# Side-chain edits to a minibinder against a Uma2 family endonuclease

The target is a Uma2 family endonuclease from a Gammaproteobacteria bacterium, possibly a single domain of the full protein. The site spans a helix, its flanking loops and neighboring strands.

Target sequence: MSAQTETWPKPHRLTVDDYYRMAEAGVLSPDDRTELIEGEIIDMPPIGSVHAEVVRLLTRHLSRAVGESGVVSAQLPVRLSLRSEPQPDIALLKPKPTGYRYAHPSANDVLLLIEVSDTTLRYDLGRKARLYANHAVEEYWVVDLAANRVWRHRKPSRTRYIERTEISRGELELPGQLGAVVVRELF

Starting 68-residue binder: MNRRYEKYYERLKERYGSDEELRYLLEDFEREEKEAKKNGFSDEVIYQLFIKLMLLILEVLRREKRRR

Predicted structure:
């Protein structure tokens, strides 16, 4: 480690409050597709047509499958901690009497997170998977558009998911016996 | 300028570049950024200088709001 790096303060980790105050100050725009991950602002790439269609397909299929037994949230915030608030492509949430009107969902509200990966596969299988596992998100899927497959993650530990399974055929069962998604219909 | 924050800095400059107090924070940042690059600091360290600027600006704006 160089002497120059030791004389600088440790990286400042932004809070969710800091993040929303930056938006209020006009530094972040609603047109900026960003998320806050472990105190760092991460730019999300533009959404291509294939990515967007898979999000629409997942939204429709999951909503029909879960009905009132779950809430399907597309590209909206999930507040995992004071310093992490991703916007996953799909979140399947527990139902609540008031919905999420008064606070964004927390990790405990999440049944399943899905990221659809076009150009972000390494990030979604790497840093994002570790983030979700560290917050005990029970099940996480990465839809790999380049290879027409889904990576299913289960059994979170503090640092990673213990199970990672590649699935390119058949059905993916939703948690809680809420139904299934036919994998090939996503591609 | 560092691509990780360039657009955010340009927005700060557009909005606050003529502000009586905040303009000096922006000028100080530009000076510090230039010096850090000259001295071989990494892009990550320089990005942290930008984050520090942001937090200073947010603090000034919070104080001004409370004084109103």
């Amino acid at each position: 480690m160089s002497a120059q790096t030791e004389t600088w303060p440790k990286p400042h980790r932004l809070t969710v409050d800091d993040y929303y105050r930056m938006a209020e100050a006009g530094v972040l725009s609603p047109d900026d597709r960003t998320e806050l991950i472990e105190g760092e602002i991460i730019d999300m790439p533009p959404i291509g047509s294939v990515h967007a269609e898979v999000v629409r397909l997942l939204t429709r299929h999951l909503s029909r499958a879960v009905g009132e037994s779950g809430v399907v949230s597309a590209q909206l915030p999930v507040r995992l901690s004071l310093r992490s608030e991703p916007q996953p492509d799909i979140a399947l949430l527990k139902p609540k009497p008031t919905g999420y009107r008064y606070a964004h969902p927390s990790a405990n509200d999440v049944l399943l997170l899905i990221e659809v990966s076009d150009t972000t596969l390494r990030y979604d299988l790497g840093r994002k998977a570790r983030l979700y596992a560290n917050h005990a998100v029970e099940e996480y899927w990465v839809v790999d558009l380049a290879a027409n497959r889904v990576w299913r993650h289960r059994k979170p530990s503090r640092t990673r998911y213990i199970e990672r399974t590649e699935i390119s055929r058949g059905e993916l069962e939703l948690p809680g016996q809420l139904g299934a998604v036919v994998v090939r219909e996503l591609f | 300028m560092n691509r990780r924050y360039e657009k955010y800095y340009e927005r700060l400059k557009e909005r606050y570049g003529s502000d009586e107090e905040l303009r000096y924070l922006l000028e100080d940042f530009e000076r510090e950024e230039k010096e850090a690059k000259k001295n071989g600091f990494s892009d990550e360290v320089i990005y942290q200088l930008f984050i520090k600027l942001m937090l200073l600006i947010l603090e000034v704006l919070r104080r001004e709001k409370r004084r109103r």

Initially, binder helix 1 lies against target Ala25 to Leu28 and the acidic Asp32 and Asp43, while helix 3 meets target His12, Leu14, Asp18, Arg21 and Met22. All structures and binding effects described here are computed predictions, not measurements. Each trial edits the incumbent, the best binder so far.

## Trial 1

With Leu12 to Val, Glu44 to Asp and Gln48 to Ser, the design is predicted to bind better and becomes the incumbent. In helix 1, Val12 still rests against target Val27. In helix 3, Ser48 keeps the hydrogen bond to the target His12 backbone but leaves Pro11, and position 44 has no persistent partner before or after. Binder Tyr8 and Tyr47 now reach target Ile41. Shorter side chains may let the helices settle differently, though no single edit can be credited.

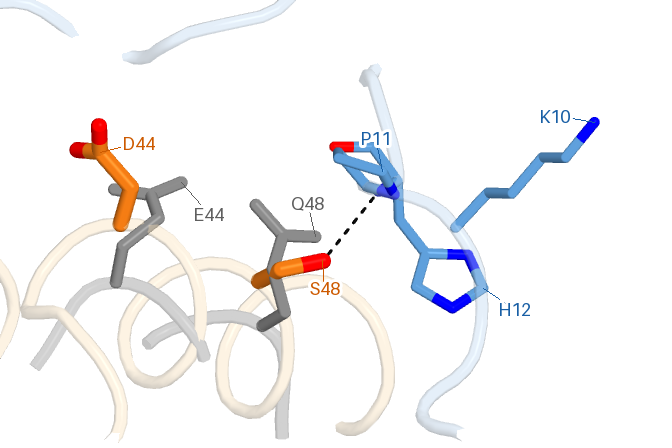
Gln48 to Ser and Glu44 to Asp, with old side chains gray, new ones orange, and target Lys10, Pro11 and His12 blue. Each close-up shows one of several predicted models, with close polar atoms joined by dashes; a bond that most other predictions lack is treated as absent in the text.

## Trial 2

The Leu58 to His variant is predicted to bind far worse and is discarded. From helix 3, leucine nestles against target Asp18, Arg21 and Met22; with histidine, no reliable complex emerges. A polar ring probably fits poorly against methionine and the aliphatic stem of arginine.

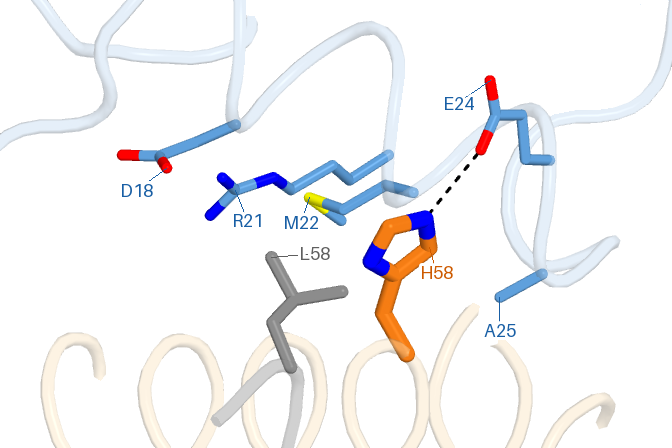
Leu58 to His beside target Asp18, Arg21 and Met22.

## Trial 3

Changing Tyr16 to Leu gives a design predicted to bind far worse, so tyrosine stays. This helix 1 residue hydrogen-bonds to the target Ala25 backbone. A leucine side chain cannot do so, which may explain why the variant's placement is uncertain.

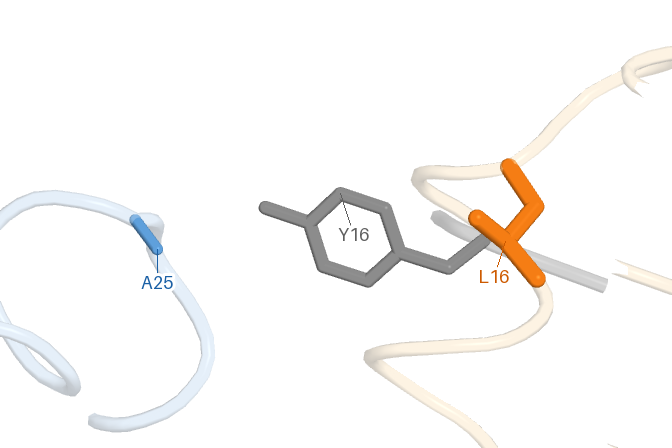
Tyr16 to Leu beside target Ala25.

## Trial 4

After Arg62 to Asp, the design is predicted to bind about as well as the incumbent, which is retained. In helix 3, a like-charge pairing with target Arg21 becomes a salt bridge. The contacts look more favorable and do not explain the lack of benefit.

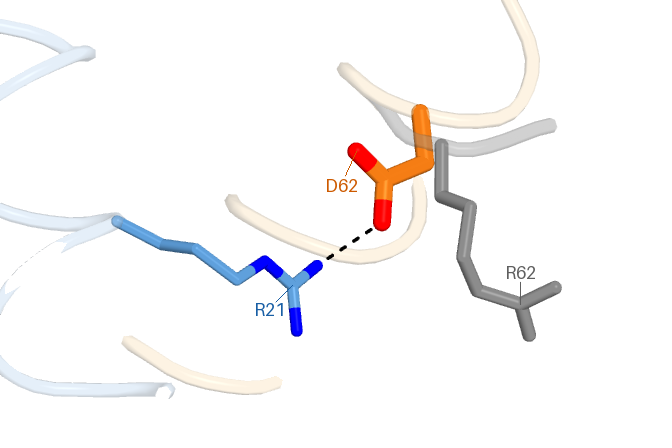
Arg62 to Asp beside target Arg21.

## Trial 5

Leu58 to Asp yields a variant predicted to bind far worse, and it is dropped. No dependable binding mode remains. Aspartate could in principle pair with target Arg21, but lost hydrophobic contact with Met22 and repulsion from Asp18 plausibly outweigh that.

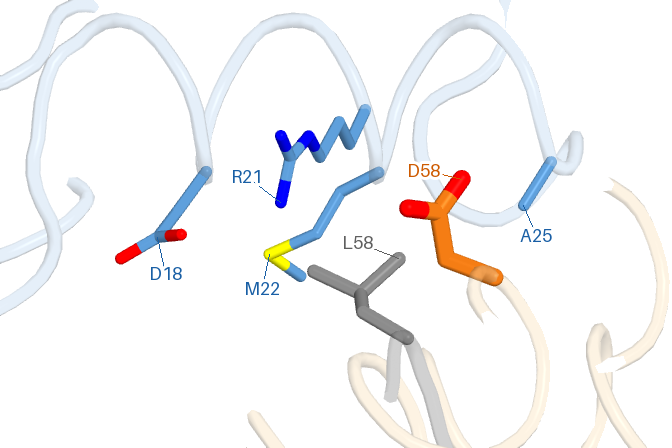
Leu58 to Asp among target Asp18, Arg21, Met22 and Ala25.

## Trial 6

With Leu58 to Trp, the design is predicted to bind far worse, and leucine again stays. The variant cannot be placed reliably. Hydrophobicity alone seems insufficient here, since the indole may be too large for leucine's place on the target helix.

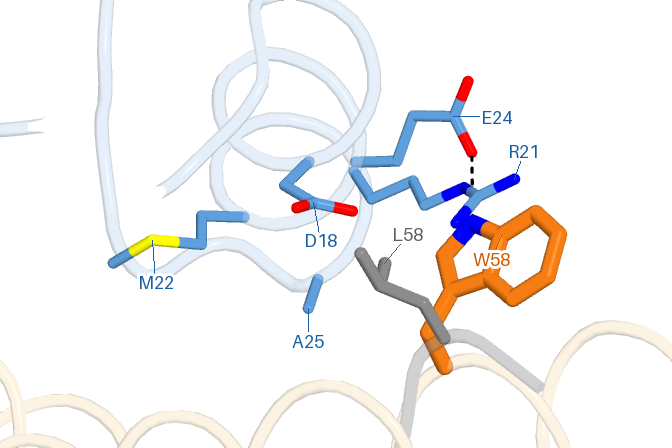
Leu58 to Trp near target Asp18, Arg21 and Met22.

## Trial 7

Combining Arg11 to Leu with Tyr47 to Phe produces a design predicted to bind far worse; neither edit is kept. In the incumbent, helix 1 Arg11 pairs with target Asp32 and hydrogen-bonds to the Val27 backbone, while helix 3 Tyr47 bonds to the target Ile41 backbone. Removing either the charge or the hydroxyl could account for the variant's poorly defined complex.

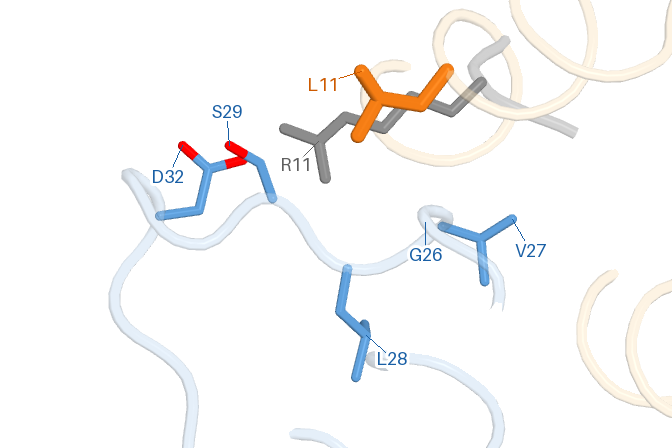
Arg11 to Leu near target Val27, Leu28 and Asp32.

## Trial 8

The variant carrying Ile51 to Ala and Arg62 to Glu is predicted to bind far better and takes over as incumbent. In helix 3, alanine retains isoleucine's contacts with target His12 and Leu14, perhaps allowing a closer fit. Glu62 only grazes target Arg21 but removes the like-charge pairing. The neutral charge reversal in trial 4 hints that Ala51 matters more, although neither edit is tested alone.

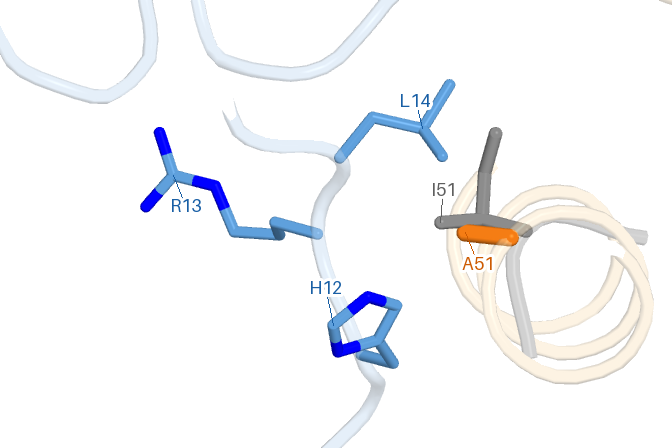
Ile51 to Ala against target His12, Arg13 and Leu14.

## Trial 9

After Asn39 to Ala, the design is predicted to bind worse and is set aside. Neither side chain at this helix 2 position consistently touches the target. Elsewhere, binder Leu58 loses target Asp18, while binder Glu32 and Lys52 gain target Pro9 and His12, respectively. These shifts offer no clear explanation.

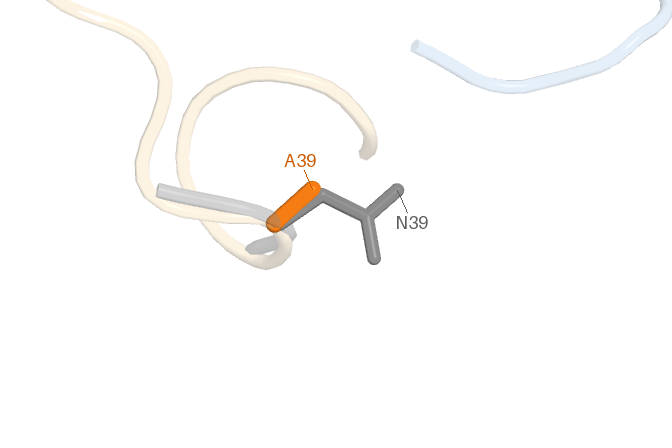
Asn39 to Ala, with the old binder overlaid on the new pose and no target residue near enough to draw.

## Trial 10

Together, Arg11 to Val, Phe41 to Trp and Leu58 to Trp give a design predicted to bind far worse, leaving the incumbent in place. The edits alter the salt-bridge partner of target Asp32, a loop residue touching target Trp8, and the leucine against target Met22. No trustworthy complex results. Trp58 may suffice to explain this, given its effect alone in trial 6.

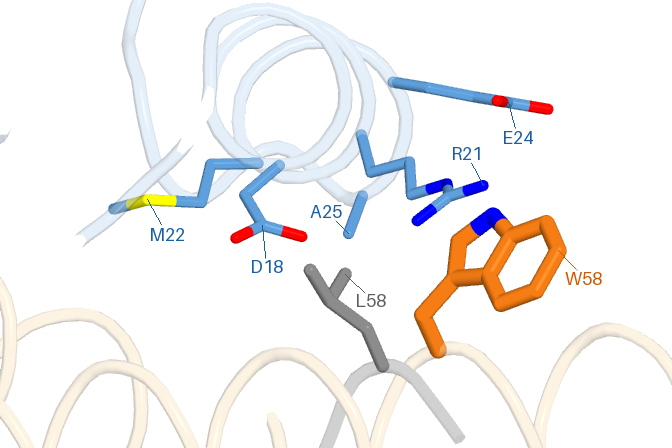
Leu58 to Trp beside target Arg21, Met22 and Ala25.

## Trial 11

The Lys-for-Leu exchange Leu55 to Lys gives a design predicted to bind better, and it is carried forward. Leucine at this helix 3 position leans on target His12, whereas lysine forms a salt bridge with target Asp18 and a hydrogen bond to the Arg13 backbone. Its flexible chain and terminal amine appear well matched to this polar patch.

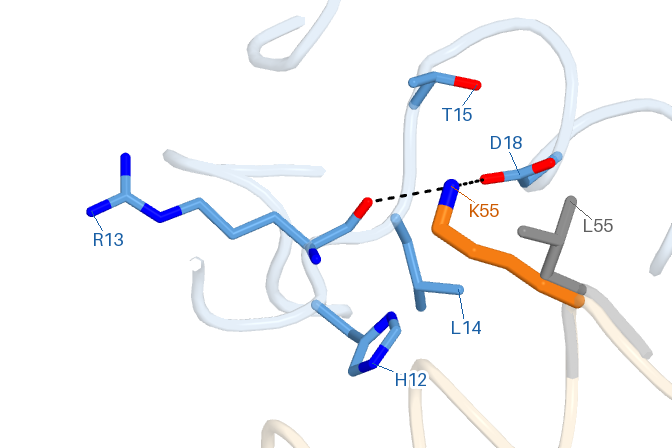
Leu55 to Lys near target His12, Arg13 and Asp18.

## Trial 12

With Ser48 to Asn, Ala51 to Ile and Lys55 to Arg, the design is predicted to bind far worse and is rejected. Asn48 and Ile51 keep their predecessors' partners but add bulk. Arg55 still pairs with target Asp18, yet loses the Arg13 backbone bond and approaches the positive target Arg83. Crowding, the lost bond and repulsion may each contribute.

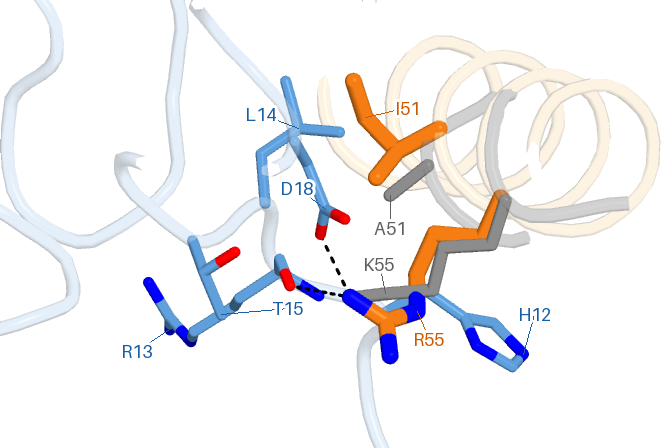
Ala51 to Ile and Lys55 to Arg beside target His12, Arg13, Leu14 and Asp18.

## Trial 13

Tyr47 to Phe, Lys52 to Glu and Met54 to Tyr make a variant predicted to bind far worse, so the incumbent stands. Its position on the target is unresolved. Along helix 3, the edits remove the hydroxyl near the target Ile41 backbone, reverse a charge beside target His12, and replace a pliable chain on target Met22 and Val27 with a rigid ring. Phe47 also features in trial 7, but is never isolated.

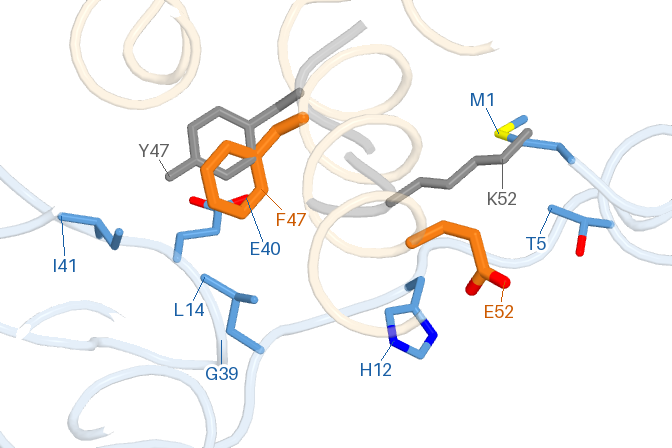
Tyr47 to Phe and Lys52 to Glu near target His12, Glu40 and Ile41.

## Trial 14

A design bearing Arg15 to Val, Lys52 to Asn and Leu58 to Ala is predicted to bind far worse and is not retained. In helix 1, Val15 touches target Ala25, but the hydrogen bonds from binder positions 15 and 16 to that backbone disappear. Asn52 scarcely reaches target His12, and Ala58 keeps target Arg21 while losing Asp18 and Met22. Both helices thus seem to loosen their hold.

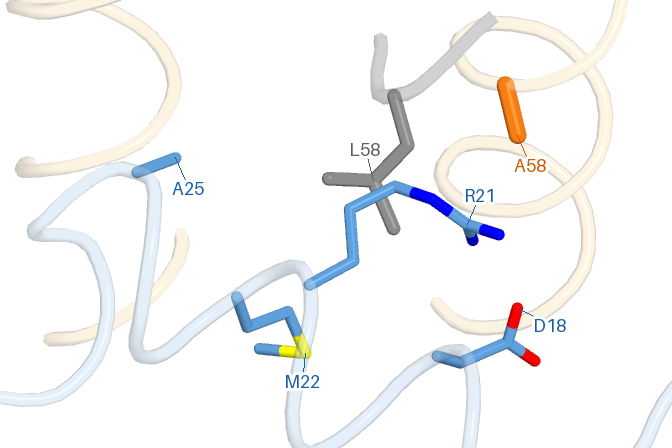
Leu58 to Ala facing target Asp18, Arg21, Met22 and Ala25.

## Trial 15

Following Tyr8 to Leu, Arg15 to Lys and Glu62 to Tyr, the design is predicted to bind far worse, and the edits are dropped. In helix 1, Leu8 retains target Leu28 and Ile41 but loses Val27 and the hydrogen bond to Asp43. Lys15 merely brushes target Ala25 and Gly26, and binder Arg4 and Lys7 lose salt bridges to target Glu40 and Asp32. New contacts from Tyr62 to target Arg21 and Glu24 apparently cannot compensate.

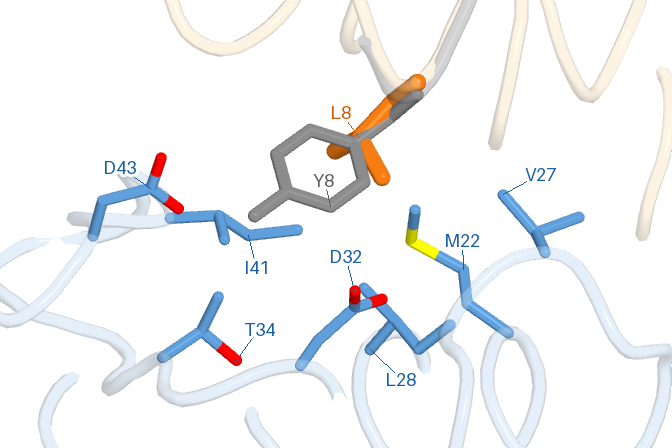
Tyr8 to Leu among target Val27, Leu28, Ile41 and Asp43.

## Trial 16

Arg15 to Leu, Tyr47 to Trp and Glu62 to Asp yield a design predicted to bind worse, and the incumbent remains. Leu15 lies against target Gly26 and Val27 without arginine's bond to Ala25. Trp47 bonds to the target backbone at Gly39 instead of Ile41. Asp62 pairs with target Arg21, while binder Arg4 loses target Glu40. The polar losses may outweigh the gains.

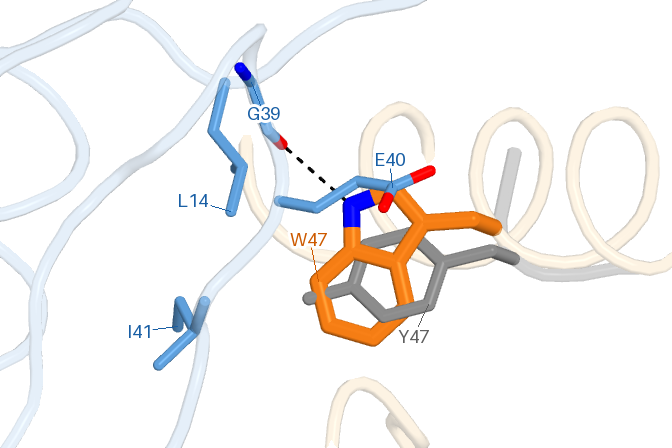
Tyr47 to Trp beside target Leu14, Gly39, Glu40 and Ile41.

## The final design and what the target favors

The best design comes from trial 11 and is predicted to bind far better than the start, with a confidently modelled interface. It carries Val12, Asp44, Ser48, Ala51, Lys55 and Glu62.

Final sequence: MNRRYEKYYERVKERYGSDEELRYLLEDFEREEKEAKKNGFSDDVIYSLFAKLMKLILEVLEREKRRR

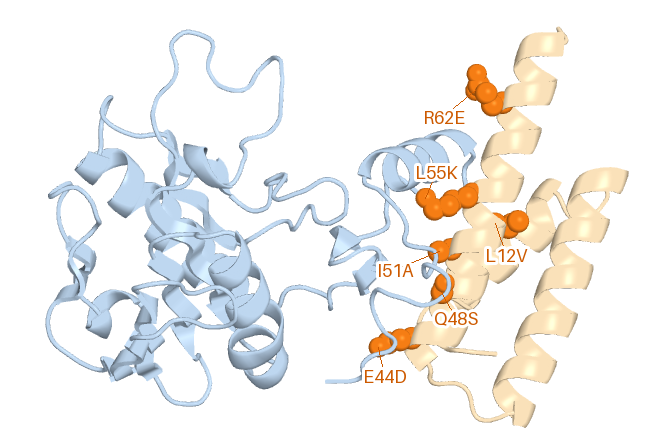
The final complex, with the target pale blue, the binder pale orange and side chains changed from the start as orange spheres.

On binder helix 3, the predictions favor a medium-sized aliphatic residue, Leu58, against target Arg21 and Met22, and an amine, Lys55, that reaches both target Asp18 and the Arg13 backbone. On helix 1, they favor Tyr16 bonding to the target Ala25 backbone. Single edits support each of these preferences.

Combined edits suggest, less firmly, small residues at binder positions 48 and 51 beside the target His12 loop, with flexible Met54 on target Met22 and Val27. They also favor keeping binder Tyr8, Arg11, Arg15 and Tyr47 as donors to the target's carboxylates and backbone. An acid is accommodated at binder position 62, though a salt bridge there brings no evident gain by itself. The predictions argue against aromatic or charged replacements for Leu58 and, more tentatively, against adding bulk beside the target His12 loop or stripping polar groups from the binder's interface tyrosines and arginines.